Target, the Vibrio flagellar biosynthesis protein FlgN: MKFCNTQKIIRLKKLLNQQRIYQGSKQIQQLNEHIENLEKQKTATAQNLEQWEQSTLNLNNDLVAPVVNQLLTQYESYAADVNSKEQHKEHLASELKRLNSSQEALDDRLQSIQTNQSRMIANDQHGRALEENLSRHIYAKSSGNSGNINRFPTKCKQQ

Starting design, a minibinder of 63 residues: SSLSKKEQIEEVLSALDKFAKAVERDMAKRADSDDDESRERNEEIMKKIRRYMKKLRKRLKKL

Folding the sequences together gives this model.
Amino acid sequence: MKFCNTQKIIRLKKLLNQQRIYQGSKQIQQLNEHIENLEKQKTATAQNLEQWEQSTLNLNNDLVAPVVNQLLTQYESYAADVNSKEQHKEHLASELKRLNSSQEALDDRLQSIQTNQSRMIANDQHGRALEENLSRHIYAKSSGNSGNINRFPTKCKQQ
Amino acid sequence: SSLSKKEQIEEVLSALDKFAKAVERDMAKRADSDDDESRERNEEIMKKIRRYMKKLRKRLKKL
């Protein structure tokens, strides 16, 4: 009874952690894709300076300084967005490390419970086998044998 | 125009200096966490900005 409730609670916690890990991993993947696209846009913005080099050398366009400032503003906007998304990604990665450590601890608890249950079952089976062999050897069919004194609970079942 | 050619070049140099500083800040923030490709892209951008500023400074001396 008590072991069945404990295992059920542990499995529910593992299921919740698995869902949170999946969602966090999915968000990190989306952030990686957004960062890659923003880096490409940032690079393209800076590369546009080659297009304006010829115009500035000839001084044919009074608007060249405003265009360079517009490219700067655009570059800084992409860089800031990348930075923000990388910070978000670092937070998620830290959270996933904590959740994975929790999963390992829960797995260890389940393994310990299962090991204890298997040991109790093996001890019970050994006791029954000894009683059965003793009854056959010494008291052949002359006595009933119930062999029930040292029983312990069976393993928790899932529906 | 309302600005002389010398004044126009000086404004472009000022804007390029601001741009170079923005790229340097980005490179400094990402130095420990960036891959080699991102660092190489930023270095090429810096070379282009500095080359452009050098050409403008030469032209400014002729005026």

The site was a helical surface running roughly from target E39 to E86, with nonpolar side chains such as V64, V68 and L72 among charged ones such as K42, E50 and E53. The binder laid two helices against it. Nothing was tested at the bench: all structures and effects on binding came from a computer model. Below, residues belong to the binder unless marked as the target's.

The first mutant, V12K/L56K, was predicted to be harmful. V12, on the first helix, had rested against target V64 and A65, and L56, on the second, against target T56. With lysines there, the binder could not be placed reliably. Burying charge at nonpolar contacts was a likely cause, and the starting design remained the running best.

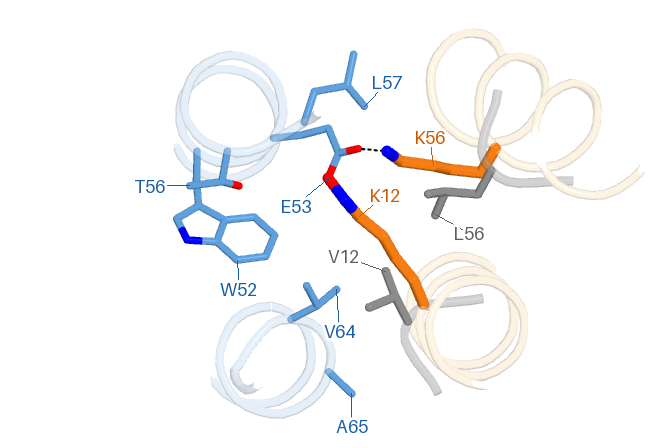
V12K/L56K near target T56, V64 and A65, with old side chains in gray, new ones in orange and target residues in blue. Throughout, dashed lines are the polar contacts of just the one model drawn; only those that persist from model to model count as bonds in the text.

K18R/K48I was predicted to be very helpful and became the running best. On the first helix, K18 had only grazed target L72, whereas the longer arginine hydrogen-bonded to target N69. On the second, I48 gave up the lysine's salt bridge to target E50 but lay against both that residue and target A46. Meanwhile R51 paired with target E50, so the binder seemed to gain nonpolar contact without leaving the acid unpartnered. This mutant alone could not apportion the credit.

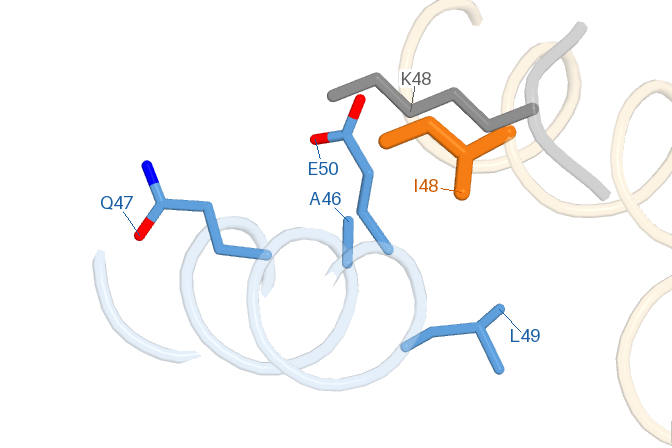
K48I with target A46, L49 and E50.

Y52F was predicted to be helpful, and it too was carried forward. The tyrosine, on the second helix, had sat against target L49, W52 and E53 and hydrogen-bonded to target T56. Phenylalanine touched the same residues without that bond. The ring apparently mattered more than the hydroxyl, which is costly to strip of water. Elsewhere, R41 gained a salt bridge to target E39 and a hydrogen bond to target T43.

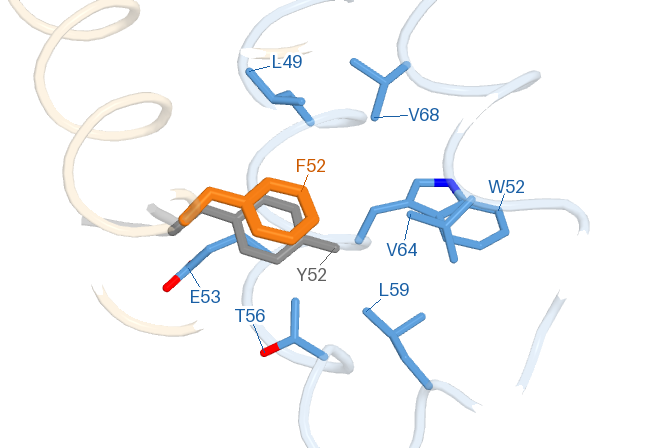
Y52F with target L49, W52, E53 and T56.

R18K/K61A was predicted to be harmless, bringing no gain, and the running best stayed. Restoring lysine removed the hydrogen bond to target N69, while position 61 had no lasting target contact in either form. This suggested that the earlier gain owed more to I48 than to R18.

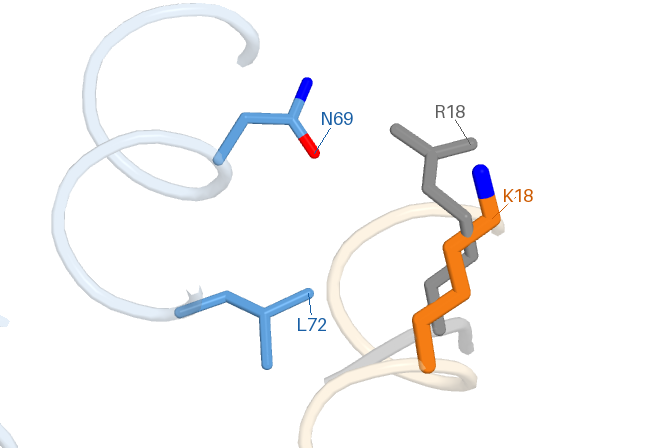
R18K with target N69 and L72.

For E44R, the predicted effect was neutral, and it was not kept. E44, on the second helix, had been close to the like charge of target E50. Arginine removed that pairing but only brushed target T43 and Q47, and R41 lost its salt bridge to target E39. Relieving an apparent repulsion did not ensure a better design.

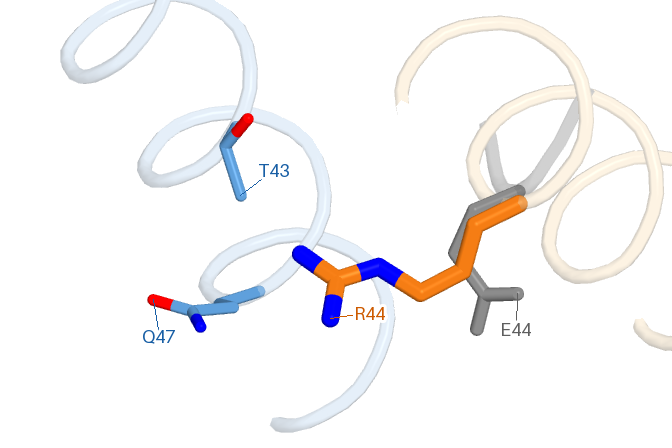
E44R with target T43 and Q47.

N42L/F52E was predicted to be very harmful. The model found no dependable arrangement for the complex. Leucine could not make the hydrogen bond from N42, on the second helix, to target Y75. Glutamate put a charge where F52 had met target L49 and W52, close to the acidic target E53. Either change could have been responsible.

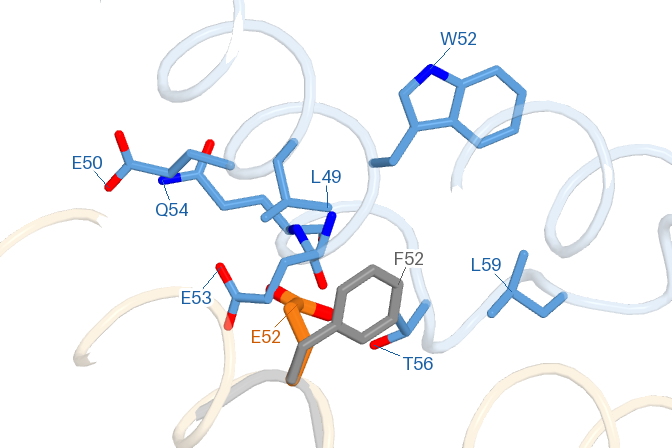
F52E, laid onto the earlier design's pose, with target L49, W52 and E53.

The prediction for A15V/I48N was harmful as well. V15, on the first helix, kept the alanine's contact with target V68 and added target N69. N48, however, barely reached target E50 and E53, where isoleucine had covered target A46, L49 and E50. The lost nonpolar contact seemed the likelier cause, although crowding by valine could not be excluded.

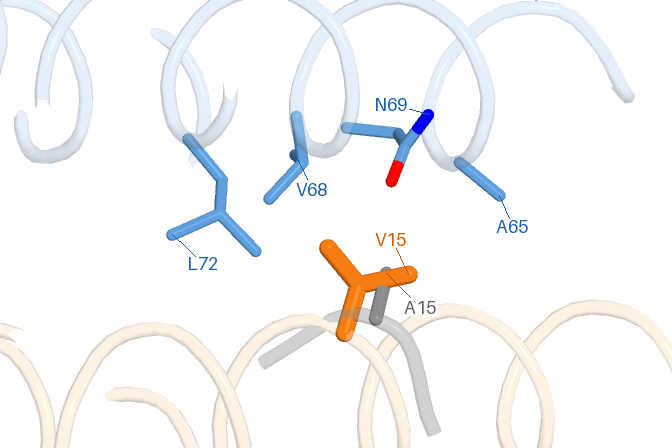
A15V with target V68 and N69.

I45V/F52R was predicted to be severely harmful. On the second helix, the shorter V45 kept target A46 and met target T43, but no longer reached target Y75. R52 formed a salt bridge with target E53 while abandoning target L49, W52 and T56. The mutant was rejected despite its new ion pair, which was probably a poor substitute for the ring's packing.

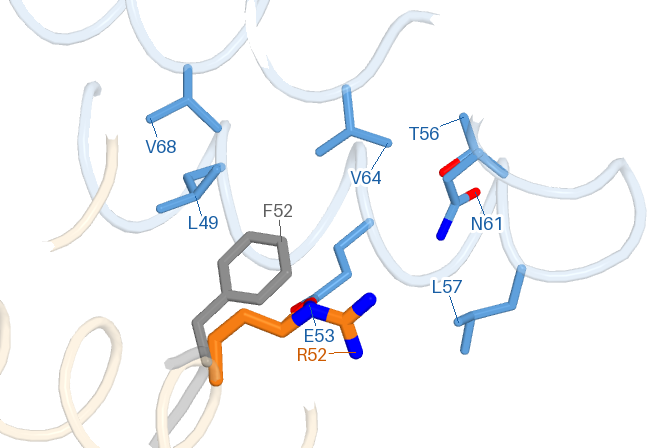
F52R with target L49, E53 and T56.

Another mutant, D26G/I45V, was also predicted to be very harmful. D26, on the first helix, had formed a salt bridge with target K42 and a hydrogen bond with target Y75. Glycine made neither, and it also tends to destabilize helices. V45 again fell short of target Y75, so the two replacements may have jointly weakened the hold around that ring.

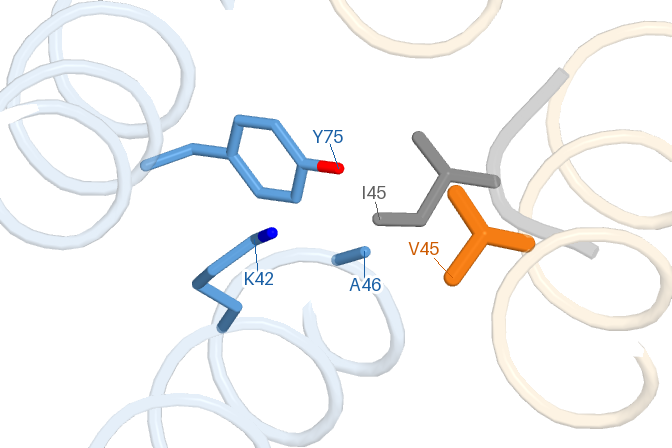
I45V with target K42, A46 and Y75.

D26E alone was predicted to be harmless but offered no advantage, and the running best stood. Glutamate lost the aspartate's polar bonds and instead lay along target Y75 and A79. Those particular bonds thus appeared dispensable when a side chain still occupied the space.

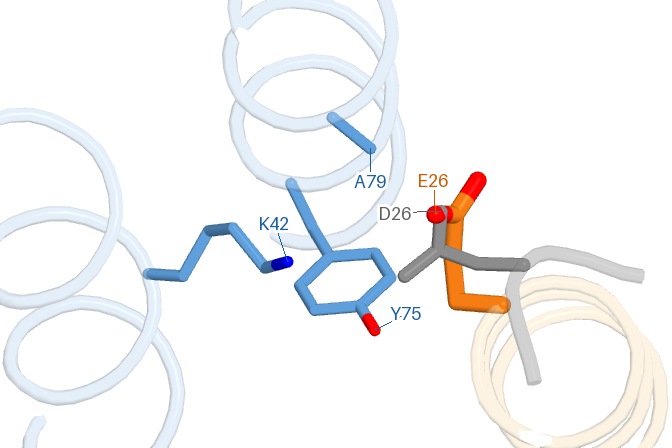
D26E with target K42, Y75 and A79.

R30Q/R41H was predicted to be harmful. R30, on the first helix, had paired with target E86, though near the like charge of target K42, and glutamine made only glancing contacts. H41, on the second helix, still touched target E39 but lost the arginine's salt bridge to it and the hydrogen bond to target T43. Removing both positive charges from this acidic end of the site was a plausible cause.

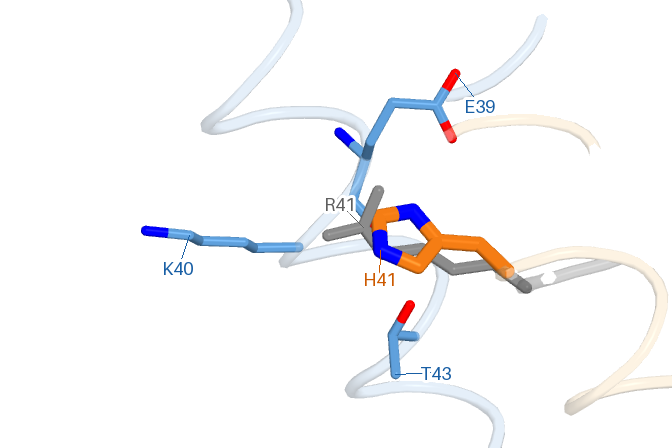
R41H with target E39 and T43.

V12A/K29R, both on the first helix, was predicted to be helpful and became the running best. A12 kept contact with target V64 but released target A65, while R29 settled against target N83, which lysine had scarcely reached. In addition, I9 met target N61, F52 shifted from target T56 to N58, and K55 hydrogen-bonded to the backbone of target E53. The smaller residue may have let the helices seat differently, but neither replacement was tried alone.

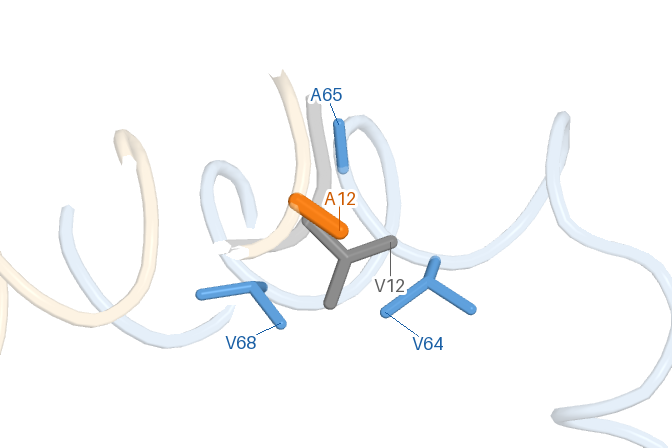
V12A with target V64, A65 and V68.

Against this new running best, R30L/R59Q was predicted to be harmful. Leucine lost the salt bridges from R30 to target E39 and E86. R59, near the end of the second helix, had lain against target L59 and hydrogen-bonded to target N61 and to both the side chain and backbone of target N58. The shorter glutamine only skimmed target N61, so contacts were lost at both ends of the interface.

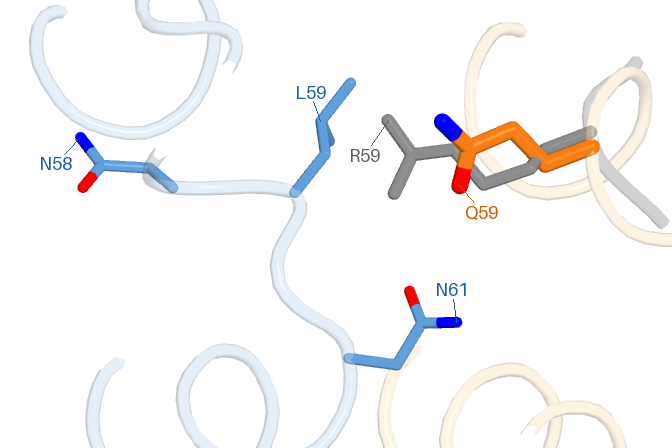
R59Q with target N58, L59 and N61.

Q8V/F19I was predicted to be highly harmful, leaving the binder without a trustworthy position on the target. On the first helix, Q8 had touched target N61 and D62, and F19 had nestled among target L49, L71, L72 and Y75. Isoleucine probably could not fill that hydrophobic patch as the ring did, though valine at position 8 may have contributed.

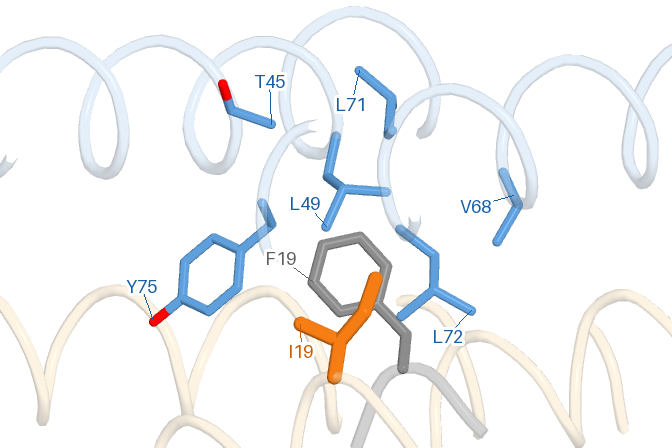
F19I with target L49, L71, L72 and Y75.

D26E/I45T was predicted to make no real difference and was not adopted. This time E26 kept the salt bridge to target K42 while also lying against target Y75 and A79. T45, like valine before it, kept target A46 and lost target Y75. A smaller residue could therefore be tolerated here, which pointed to the partner replacements as contributors to the earlier I45V losses, unless E26 was compensating.

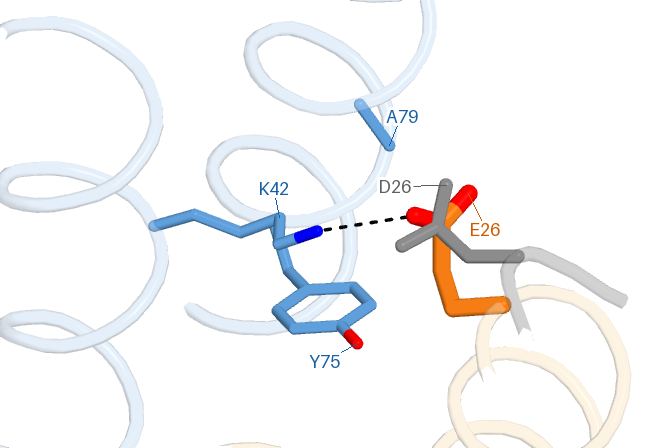
D26E with target K42, Y75 and A79.

D26E/R30L was likewise predicted to be harmless, and the running best was unchanged. E26 again met target K42, Y75 and A79, although it approached the like charge of target E39. L30 lost the arginine's salt bridges, but R29 paired with target E39, perhaps standing in for it.

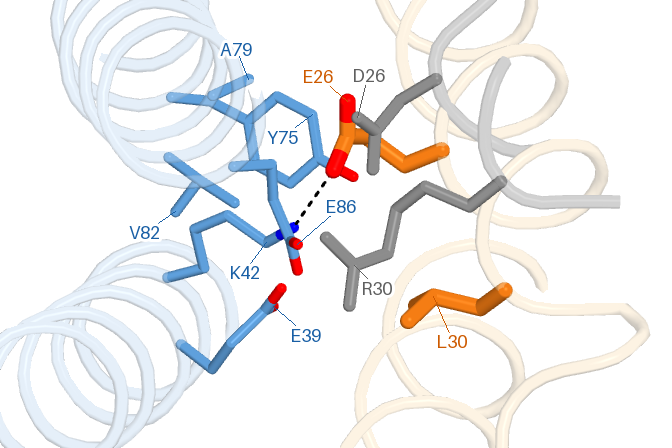
D26E/R30L with target E39, K42, Y75, A79 and E86.

S2G/E44R had a neutral predicted effect and was set aside. Position 2, in a loop, stayed clear of the target. R44 now turned the like-charge pairing with target E50 into a salt bridge, while F19 lost contact with target L49. Again, the charge at position 44 seemed to matter little.

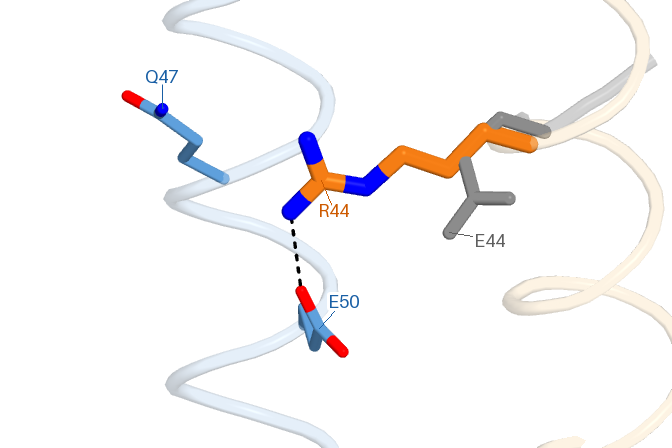
E44R with target Q47 and E50.

E11A/R30L was predicted to be harmless, with no gain to carry forward. On the first helix, alanine kept little of E11's contact with target A65, and L30 had no stable partner. Since R30L was tolerated in this mutant too, R59Q was the more likely source of harm in R30L/R59Q.

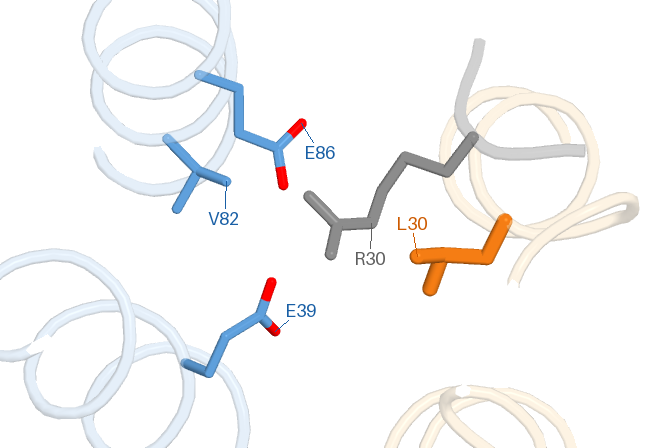
R30L with target E39, V82 and E86.

The best design overall was V12A/K18R/K29R/K48I/Y52F, predicted to bind far better than the start, with a confidently modelled interface: SSLSKKEQIEEALSALDRFAKAVERDMARRADSDDDESRERNEEIMKIIRRFMKKLRKRLKKL

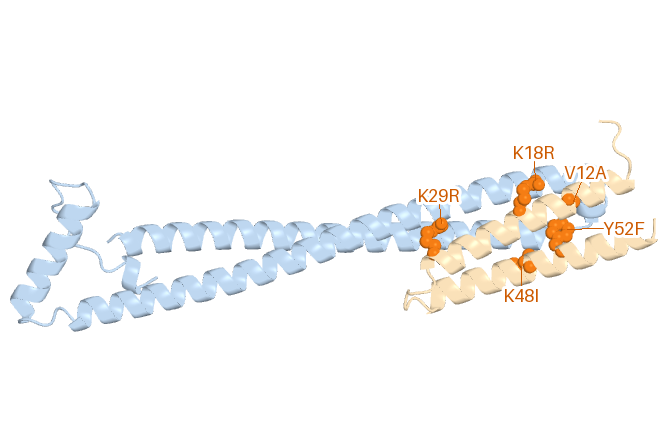
The final complex, with the target in pale blue, the binder in pale orange and the side chains that differ from the start as orange spheres.

The predictions favored a nonpolar center: phenylalanine at position 19 against target L49, L71, L72 and Y75, phenylalanine at 52 against target L49 and W52, and isoleucine at 48 beside target L49 and E50. They also favored a small residue at 12 near target V64. Around this center, they favored arginine at 59 for target N58 and N61, probably arginine at 41 for target E39 and T43, and either acidic residue at 26 near target K42 and Y75. Positions 11, 18, 30 and 44 appeared more forgiving, and extra salt bridges did not reliably help.

The changes to avoid, all inferred from paired replacements, were charges at 12, 52 or 56, a short polar residue at 48, glycine at 26, and loss of the ring at 19 or the arginine at 59. Shortening I45 called for caution, since both valine mutants fared badly although threonine was tolerated alongside E26.